User: My target is a Pseudomonas carrier domain-containing protein: MKEQILGIIYNAIENENHSLAQPISLEKGENTALYGVGGVLDSMSLVSIVIDVEQMIEEQLGVKMTLVNDSAMSPKRSPFQSVNTFANYILELNAQVSHGR

My starting nanobody is: QVQLVESGGGVVQPGRSLRLSCAASGFPFRYFNMGWYRQAPGKQRELVASITYDDGSTNYADSVKGRFTISRDNSKNTMYLQMNSLKPEDTAVYYCAKLNRGRPDEGSYWGQGTQVTVSS

Where do they meet?

Reply: The structures and binding outcomes here are all computed, with nothing measured. Numbering is sequential along each chain, not an antibody scheme.

Binder Pro28, Tyr31 and Phe32 in CDR1 gather around the target's helical Tyr10, and Tyr53 in CDR2 rests on target Gly7. In CDR3, Lys98 and Arg101 form salt bridges with target Glu14 and Glu59, respectively. Framework Gln1 makes a backbone hydrogen bond to Glu27 in a target loop.

User: Binder Phe27 grazes target Leu26, Pro28 rests on target Tyr10 and Leu26, and Tyr109 in CDR3 grazes target Glu14. Is p.Phe27Trp + p.Pro28Val + p.Tyr109Leu tolerated without loss of affinity?

Reply: No, predicted affinity falls. No reliable pose emerges, so contacts cannot show which replacement is responsible.

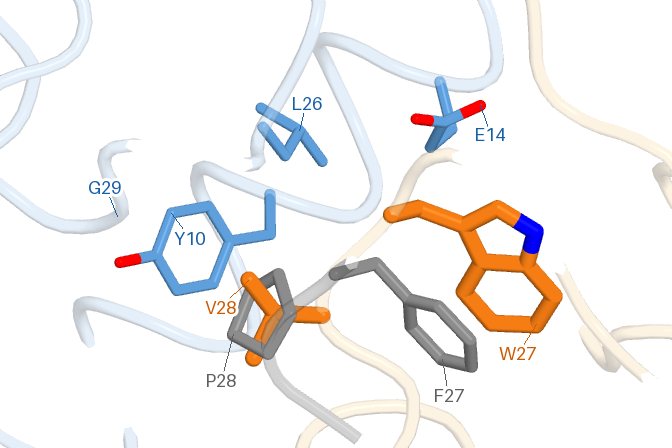
Binder p.Pro28Val + p.Phe27Trp, with old side chains gray and new ones orange, beside target Tyr10, Glu14 and Leu26 in blue. Throughout, dashed lines are the polar contacts of just the one model drawn; the description keeps to bonds found in a majority of the models.

User: Binder Tyr31 lies against target Glu3, Leu6, Gly7 and Tyr10, hydrogen-bonding to Glu3. Arg101 touches target Asn11, Met56 and Glu59, while Arg103 has no steady partner. Is p.Tyr31Leu + p.Arg101Tyr + p.Arg103Tyr worth synthesizing for tighter binding?

Reply: No, it is predicted to bind far worse, with no dependable pose. Two well-connected side chains change together, so neither can be singled out.

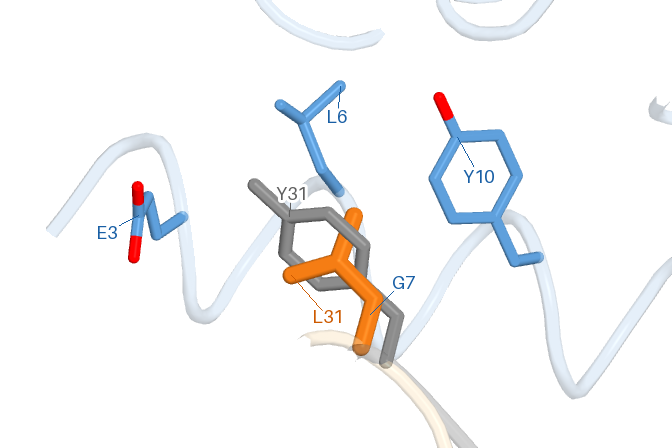
Binder p.Tyr31Leu beside target Glu3, Leu6, Gly7 and Tyr10.

User: What is the expected outcome of p.Pro28Phe alone, replacing the proline against target Tyr10 and Leu26?

Reply: Binding is likely much impaired relative to the start. The mutant cannot be placed confidently. Phenylalanine may be too bulky here, or CDR1 may need proline's rigidity.

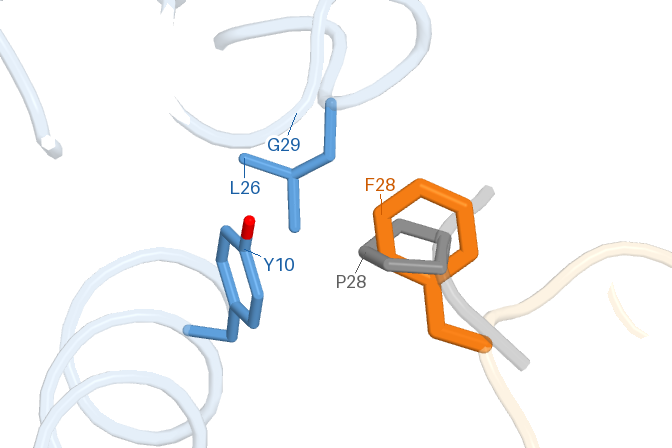
Binder p.Pro28Phe beside target Tyr10, Leu26 and Gly29.

User: Binder Phe27 skims target Leu26, Tyr53 covers target Gly7, and Arg103 lacks a lasting contact. Does p.Phe27Ile + p.Tyr53Asn + p.Arg103Asn leave affinity intact?

Reply: No, predicted affinity drops sharply, and the pose is uncertain. Glycine leaves a flat patch on a helix that a ring can cover, so losing Tyr53 is a plausible but unisolated cause.

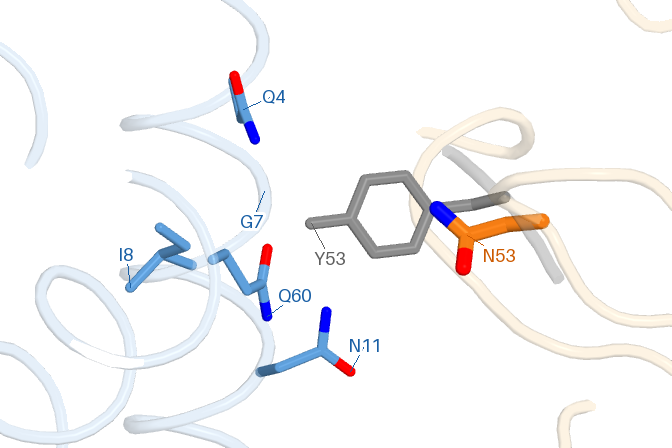
Binder p.Tyr53Asn beside target Gly7, Ile8 and Asn11.

User: Binder Gly26 brushes target Leu26 and Glu27, Phe27 brushes that same leucine, and Asn100 in CDR3 just reaches target Glu14 and Asn15. Should I expect p.Gly26Ala + p.Phe27Ser + p.Asn100Ile to change binding?

Reply: Expect a change for the worse. There is no trustworthy pose, and such faint original contacts do not explain the loss.

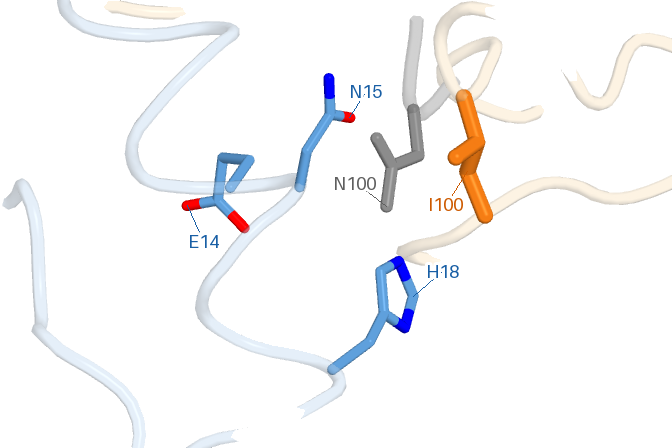
Binder p.Asn100Ile beside target Glu14, Asn15 and His18.

User: What is the predicted consequence of p.Tyr109Phe, where the tyrosine only grazes target Glu14?

Reply: Decline. Only a hydroxyl is removed, suggesting that it helps near the acidic side chain or supports CDR3, but no reliable pose settles this.

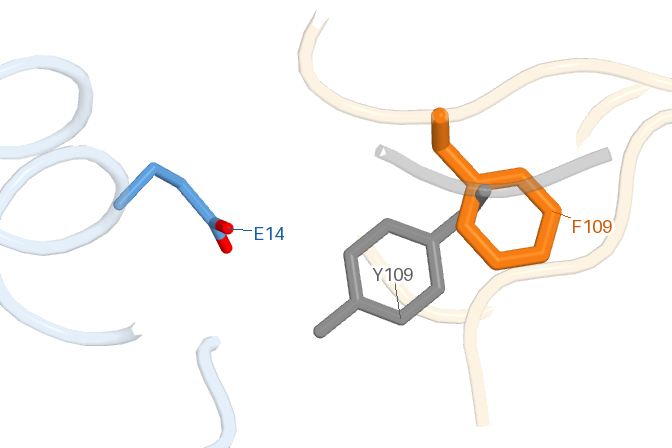
Binder p.Tyr109Phe beside target Glu14.

User: Is p.Phe27Gly + p.Tyr53Met tolerated? It removes the rings that skim target Leu26 and cover target Gly7.

Reply: No, a large loss of affinity is predicted, without a settled pose. Glycine may loosen CDR1, and methionine may cover the helix less well than a flat ring. The start remains the current lead.

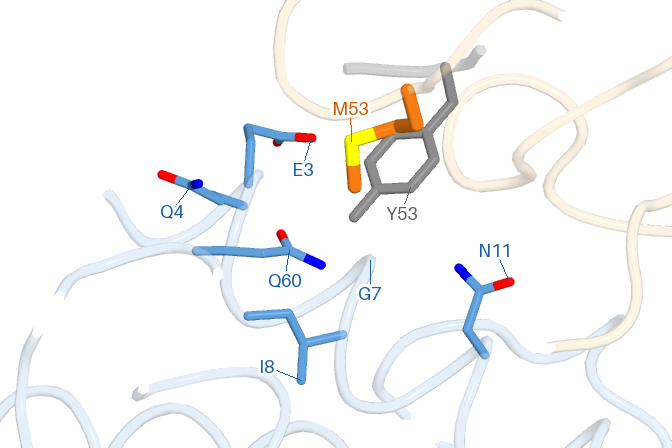
Binder p.Tyr53Met beside target Gln4, Gly7, Ile8 and Asn11.

User: Binder Asp54 in CDR2 has no steady partner, while Arg101 lies against target Asn11 and Met56 and pairs with Glu59. Is p.Asp54Phe + p.Arg101Tyr worth making?

Reply: Yes, predicted binding improves, and this becomes the current lead. Phe54 rests on target Gln4. Tyr101 keeps the packing against target Asn11 and Met56, hydrogen-bonds to Glu59, and adds backbone hydrogen bonds to Asn11 and Asn15. These gains seem to outweigh the lost salt bridge, though the credit cannot be divided between the replacements.

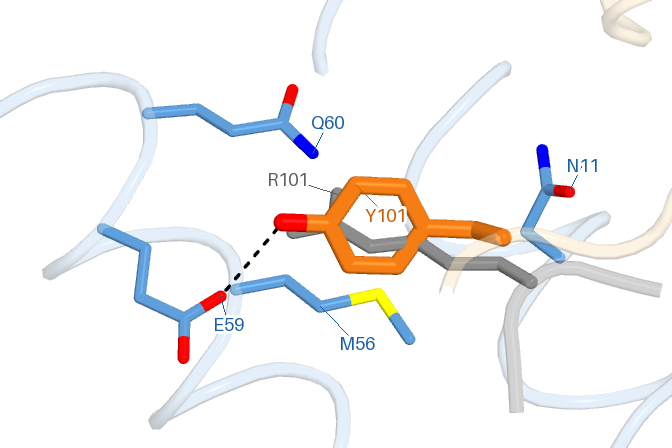
Binder p.Arg101Tyr beside target Asn11, Met56, Glu59 and Gln60.

User: How should p.Tyr31Lys compare with the current lead? The tyrosine spans target Glu3, Leu6, Gly7 and Tyr10, with a backbone hydrogen bond to Asn11.

Reply: Binding is expected to be severely impaired, and no clear pose emerges. Lysine could in principle pair with target Glu3, but that apparently cannot substitute for the ring's broad packing.

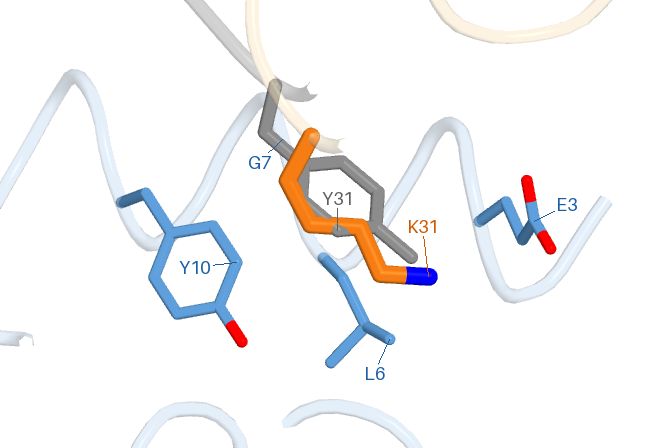
Binder p.Tyr31Lys beside target Glu3, Leu6, Gly7 and Tyr10.

User: Does p.Tyr31Leu, putting a hydrophobic side chain at that same patch, leave affinity intact?

Reply: No, computed affinity drops steeply, again without a dependable pose. Hydrophobicity alone seems insufficient, as leucine lacks both the flat face and a hydroxyl for target Glu3.

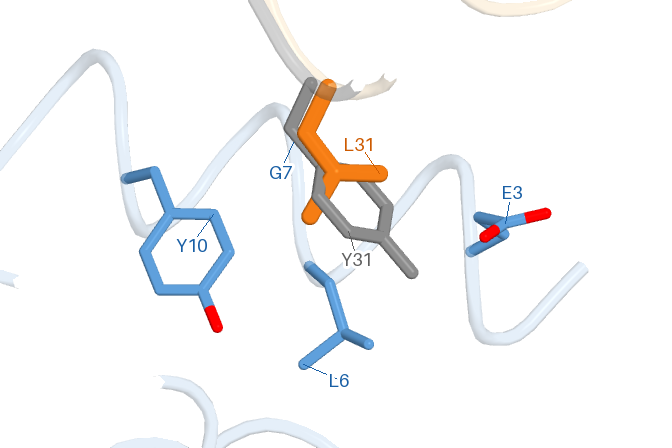
Binder p.Tyr31Leu beside target Glu3, Leu6, Gly7 and Tyr10.

User: Binder Gly26 brushes target Glu27, Pro28 meets target Tyr10 and Leu26, and Tyr101 engages target Asn11, Asn15, Met56 and Glu59. Should p.Gly26Pro + p.Pro28Arg + p.Tyr101Lys change binding?

Reply: Yes, greatly for the worse in the prediction, leaving the pose unresolved. Moving the proline may distort CDR1, and flexible charged side chains may pack less neatly than the rings they replace.

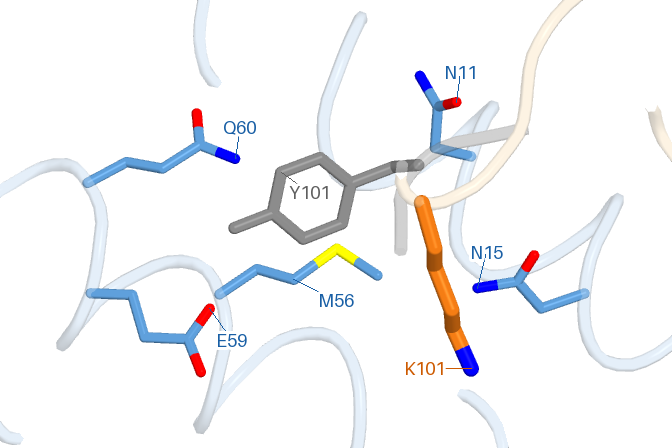
Binder p.Tyr101Lys, laid onto the earlier design's pose, beside target Asn11, Met56 and Glu59.

User: Binder Pro28 sits on target Tyr10 and Leu26, Lys98 pairs with target Glu14, and Glu106 in CDR3 has no stable contact. What verdict describes the prediction for p.Pro28Val + p.Lys98Phe + p.Glu106Thr?

Reply: Decline, and a large one. No pose is convincing. Phenylalanine cannot keep the salt bridge, and every mutant lacking Pro28 has fared worse, so either loss could contribute.

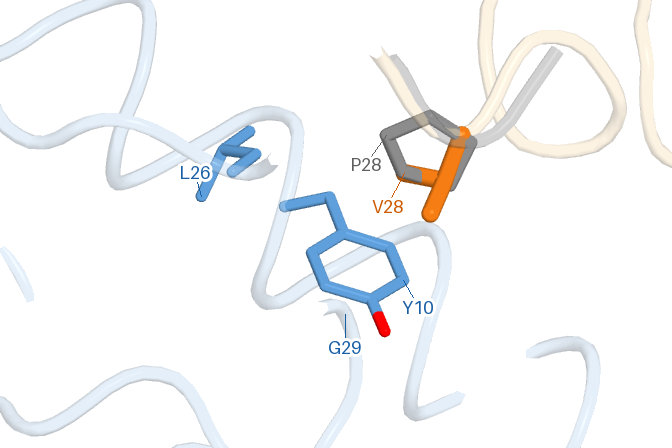
Binder p.Pro28Val beside target Tyr10, Leu26 and Gly29.

User: In the current lead, Asn100 hydrogen-bonds to target His18. Is p.Asn100Leu tolerated?

Reply: Yes, and predicted affinity even improves, making this the current lead. Leu100 lies against target Glu14 and Asn15. Binder Ser108 now also meets that glutamate, while Tyr101 gains a hydrogen bond to target Gln60 and loses its backbone bond to Asn11. Leucine probably suits the carbon portions of these polar residues, and may help CDR3 settle against the helix.

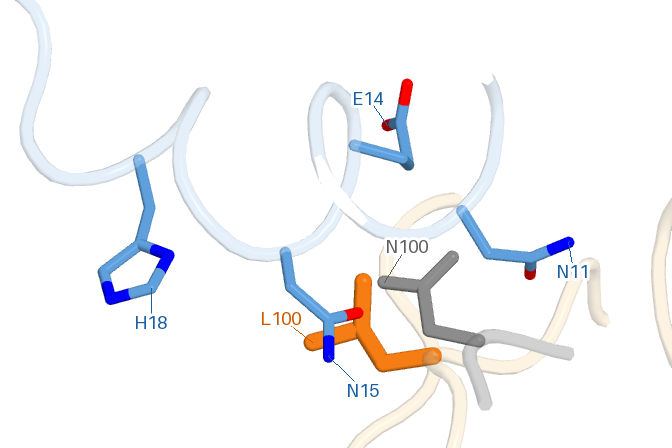
Binder p.Asn100Leu beside target Asn11, Glu14, Asn15 and His18.

User: Binder Arg30 in CDR1 grazes target Glu3, Thr52 in CDR2 has no steady partner, and Phe54 rests on target Gln4. Is p.Arg30Gly + p.Thr52Arg + p.Phe54Thr worth synthesizing?

Reply: Yes, tighter binding is predicted, and all three join the current lead. Gly30 and Arg52 make no lasting contact, and Thr54 only brushes target Gln60, so contacts do not explain the gain. A ring at binder position 54 appears dispensable in this combination.

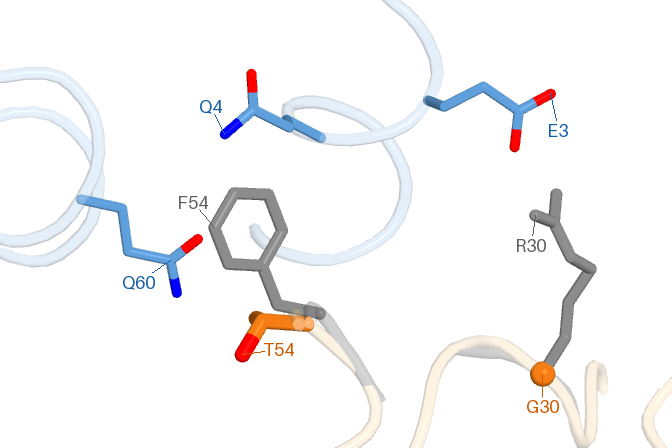
Binder p.Phe54Thr + p.Arg30Gly beside target Glu3, Gln4 and Gln60.

User: Binder Ser108 rests against target Glu14, which binder Tyr109 lightly touches. What do you expect from p.Ser108Arg + p.Tyr109Ile?

Reply: Predicted binding is comparable to the current lead, which stays as it is. Neither new side chain holds a target contact. The old contacts seem expendable here, although p.Tyr109Phe was unfavorable in the starting design.

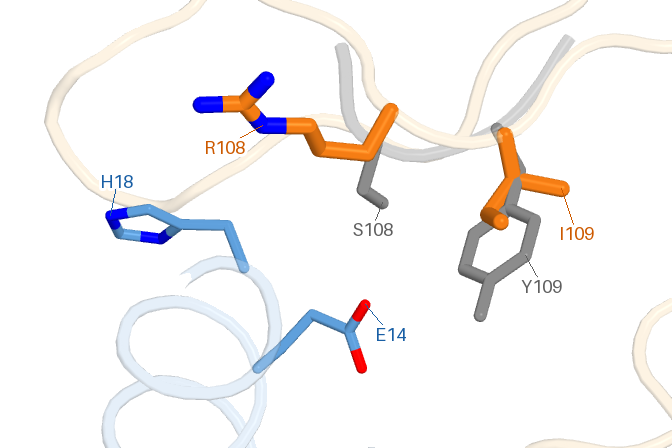
Binder p.Ser108Arg + p.Tyr109Ile beside target Glu14 and His18.

User: Binder Tyr53 covers target Gly7, and Leu100 meets target Glu14 and Asn15. Does p.Tyr53Asn + p.Leu100Asn leave affinity intact?

Reply: No, modelled affinity drops greatly. Asn53 has no steady contact, while Asn100 hydrogen-bonds to target Asn15. Binder Lys98 and Ser108 lose their packing against target Glu14, and binder Tyr101 trades its bond to target Gln60 for a backbone bond to Asn11. The new hydrogen bonds apparently cannot repay the lost packing.

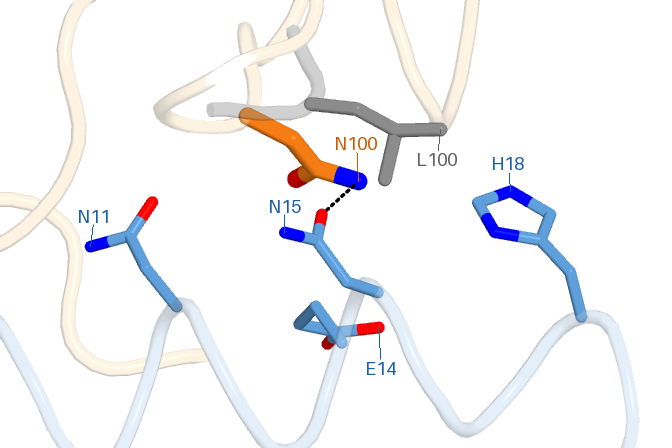
Binder p.Leu100Asn beside target Asn11, Glu14, Asn15 and His18.

User: Should I expect p.Tyr31Ser to change binding? It removes the ring lying across target Glu3, Leu6, Gly7 and Tyr10.

Reply: Expect a change for the worse. Ser31 keeps only the contact with target Tyr10 and the backbone bond to Asn11, while binder Tyr53 gains a hydrogen bond to target Gln60. Serine is probably too short to cover the patch. The loss is milder than with lysine or leucine, though those were made in an earlier lead.

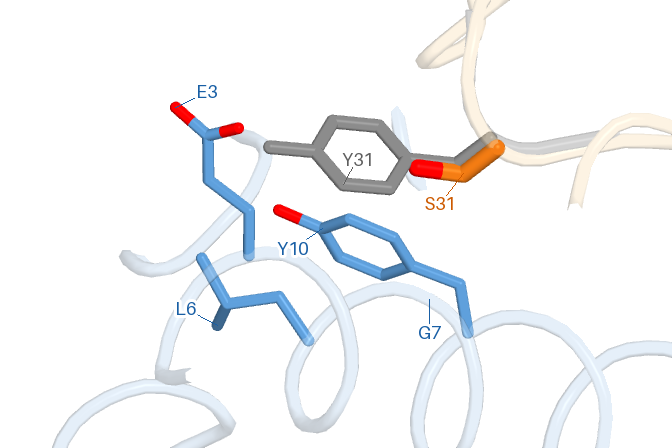
Binder p.Tyr31Ser beside target Glu3, Leu6, Gly7 and Tyr10.

User: Binder Leu100 touches target Glu14 and Asn15, and binder Ser108 touches the same glutamate. What is predicted for p.Leu100Asn + p.Ser108Ala?

Reply: Decline. Asn100 only skims those two target residues, and Ala108 has no lasting contact. This fits the inference that leucine's packing helps, although the alanine may share the cost.

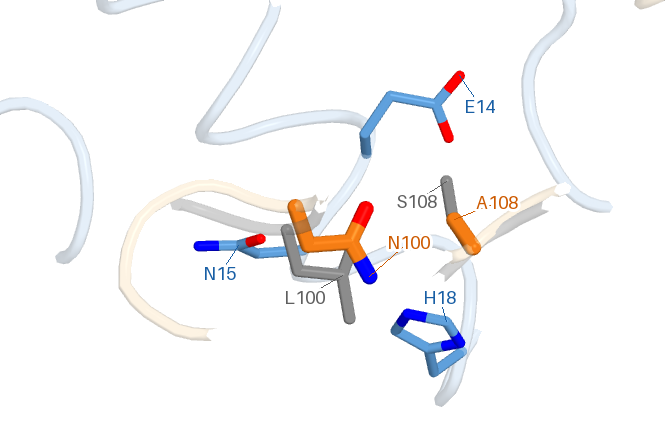
Binder p.Leu100Asn + p.Ser108Ala beside target Glu14, Asn15 and His18.

User: Which design ranks highest overall?

Reply: The one carrying p.Arg30Gly + p.Thr52Arg + p.Asp54Thr + p.Asn100Leu + p.Arg101Tyr. It is predicted to bind far better than the start, with a confidently modelled interface.

Its sequence is: QVQLVESGGGVVQPGRSLRLSCAASGFPFGYFNMGWYRQAPGKQRELVASIRYTDGSTNYADSVKGRFTISRDNSKNTMYLQMNSLKPEDTAVYYCAKLLYGRPDEGSYWGQGTQVTVSS

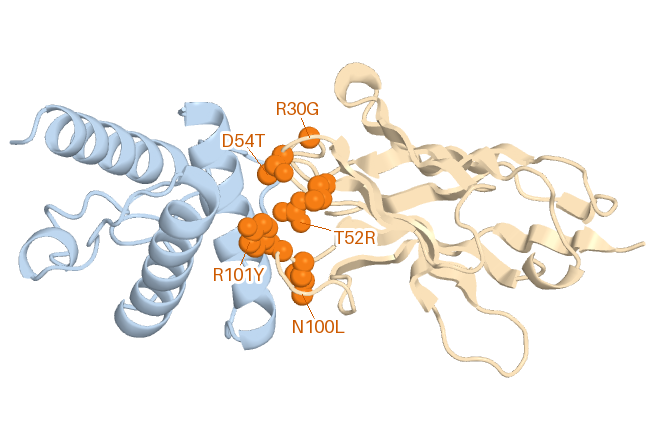
The whole final complex, with the target pale blue, the binder pale orange and side chains that differ from the start as orange spheres.

User: What does this target want from a binder?

Reply: The predictions favor close packing along its helices, edged with hydrogen bonds. In CDR1, that means compact Pro28 against target Tyr10 and Leu26, and Tyr31 spanning target Glu3 to Tyr10. Binder Phe32 adds packing but is never varied. In CDR2, they favor aromatic Tyr53 over target Gly7, although it is only replaced in combinations.

In CDR3, they favor hydrophobic Leu100 against target Glu14 and Asn15. With less direct evidence, they also favor positive Lys98 beside target Glu14, and Tyr101, which lies against target Asn11 and Met56 and hydrogen-bonds to Glu59 and Gln60.

They argue against replacing binder Pro28, putting non-aromatic side chains at 31 or 53, giving up the Lys98 salt bridge, or choosing asparagine at 100 simply because the facing surface is polar.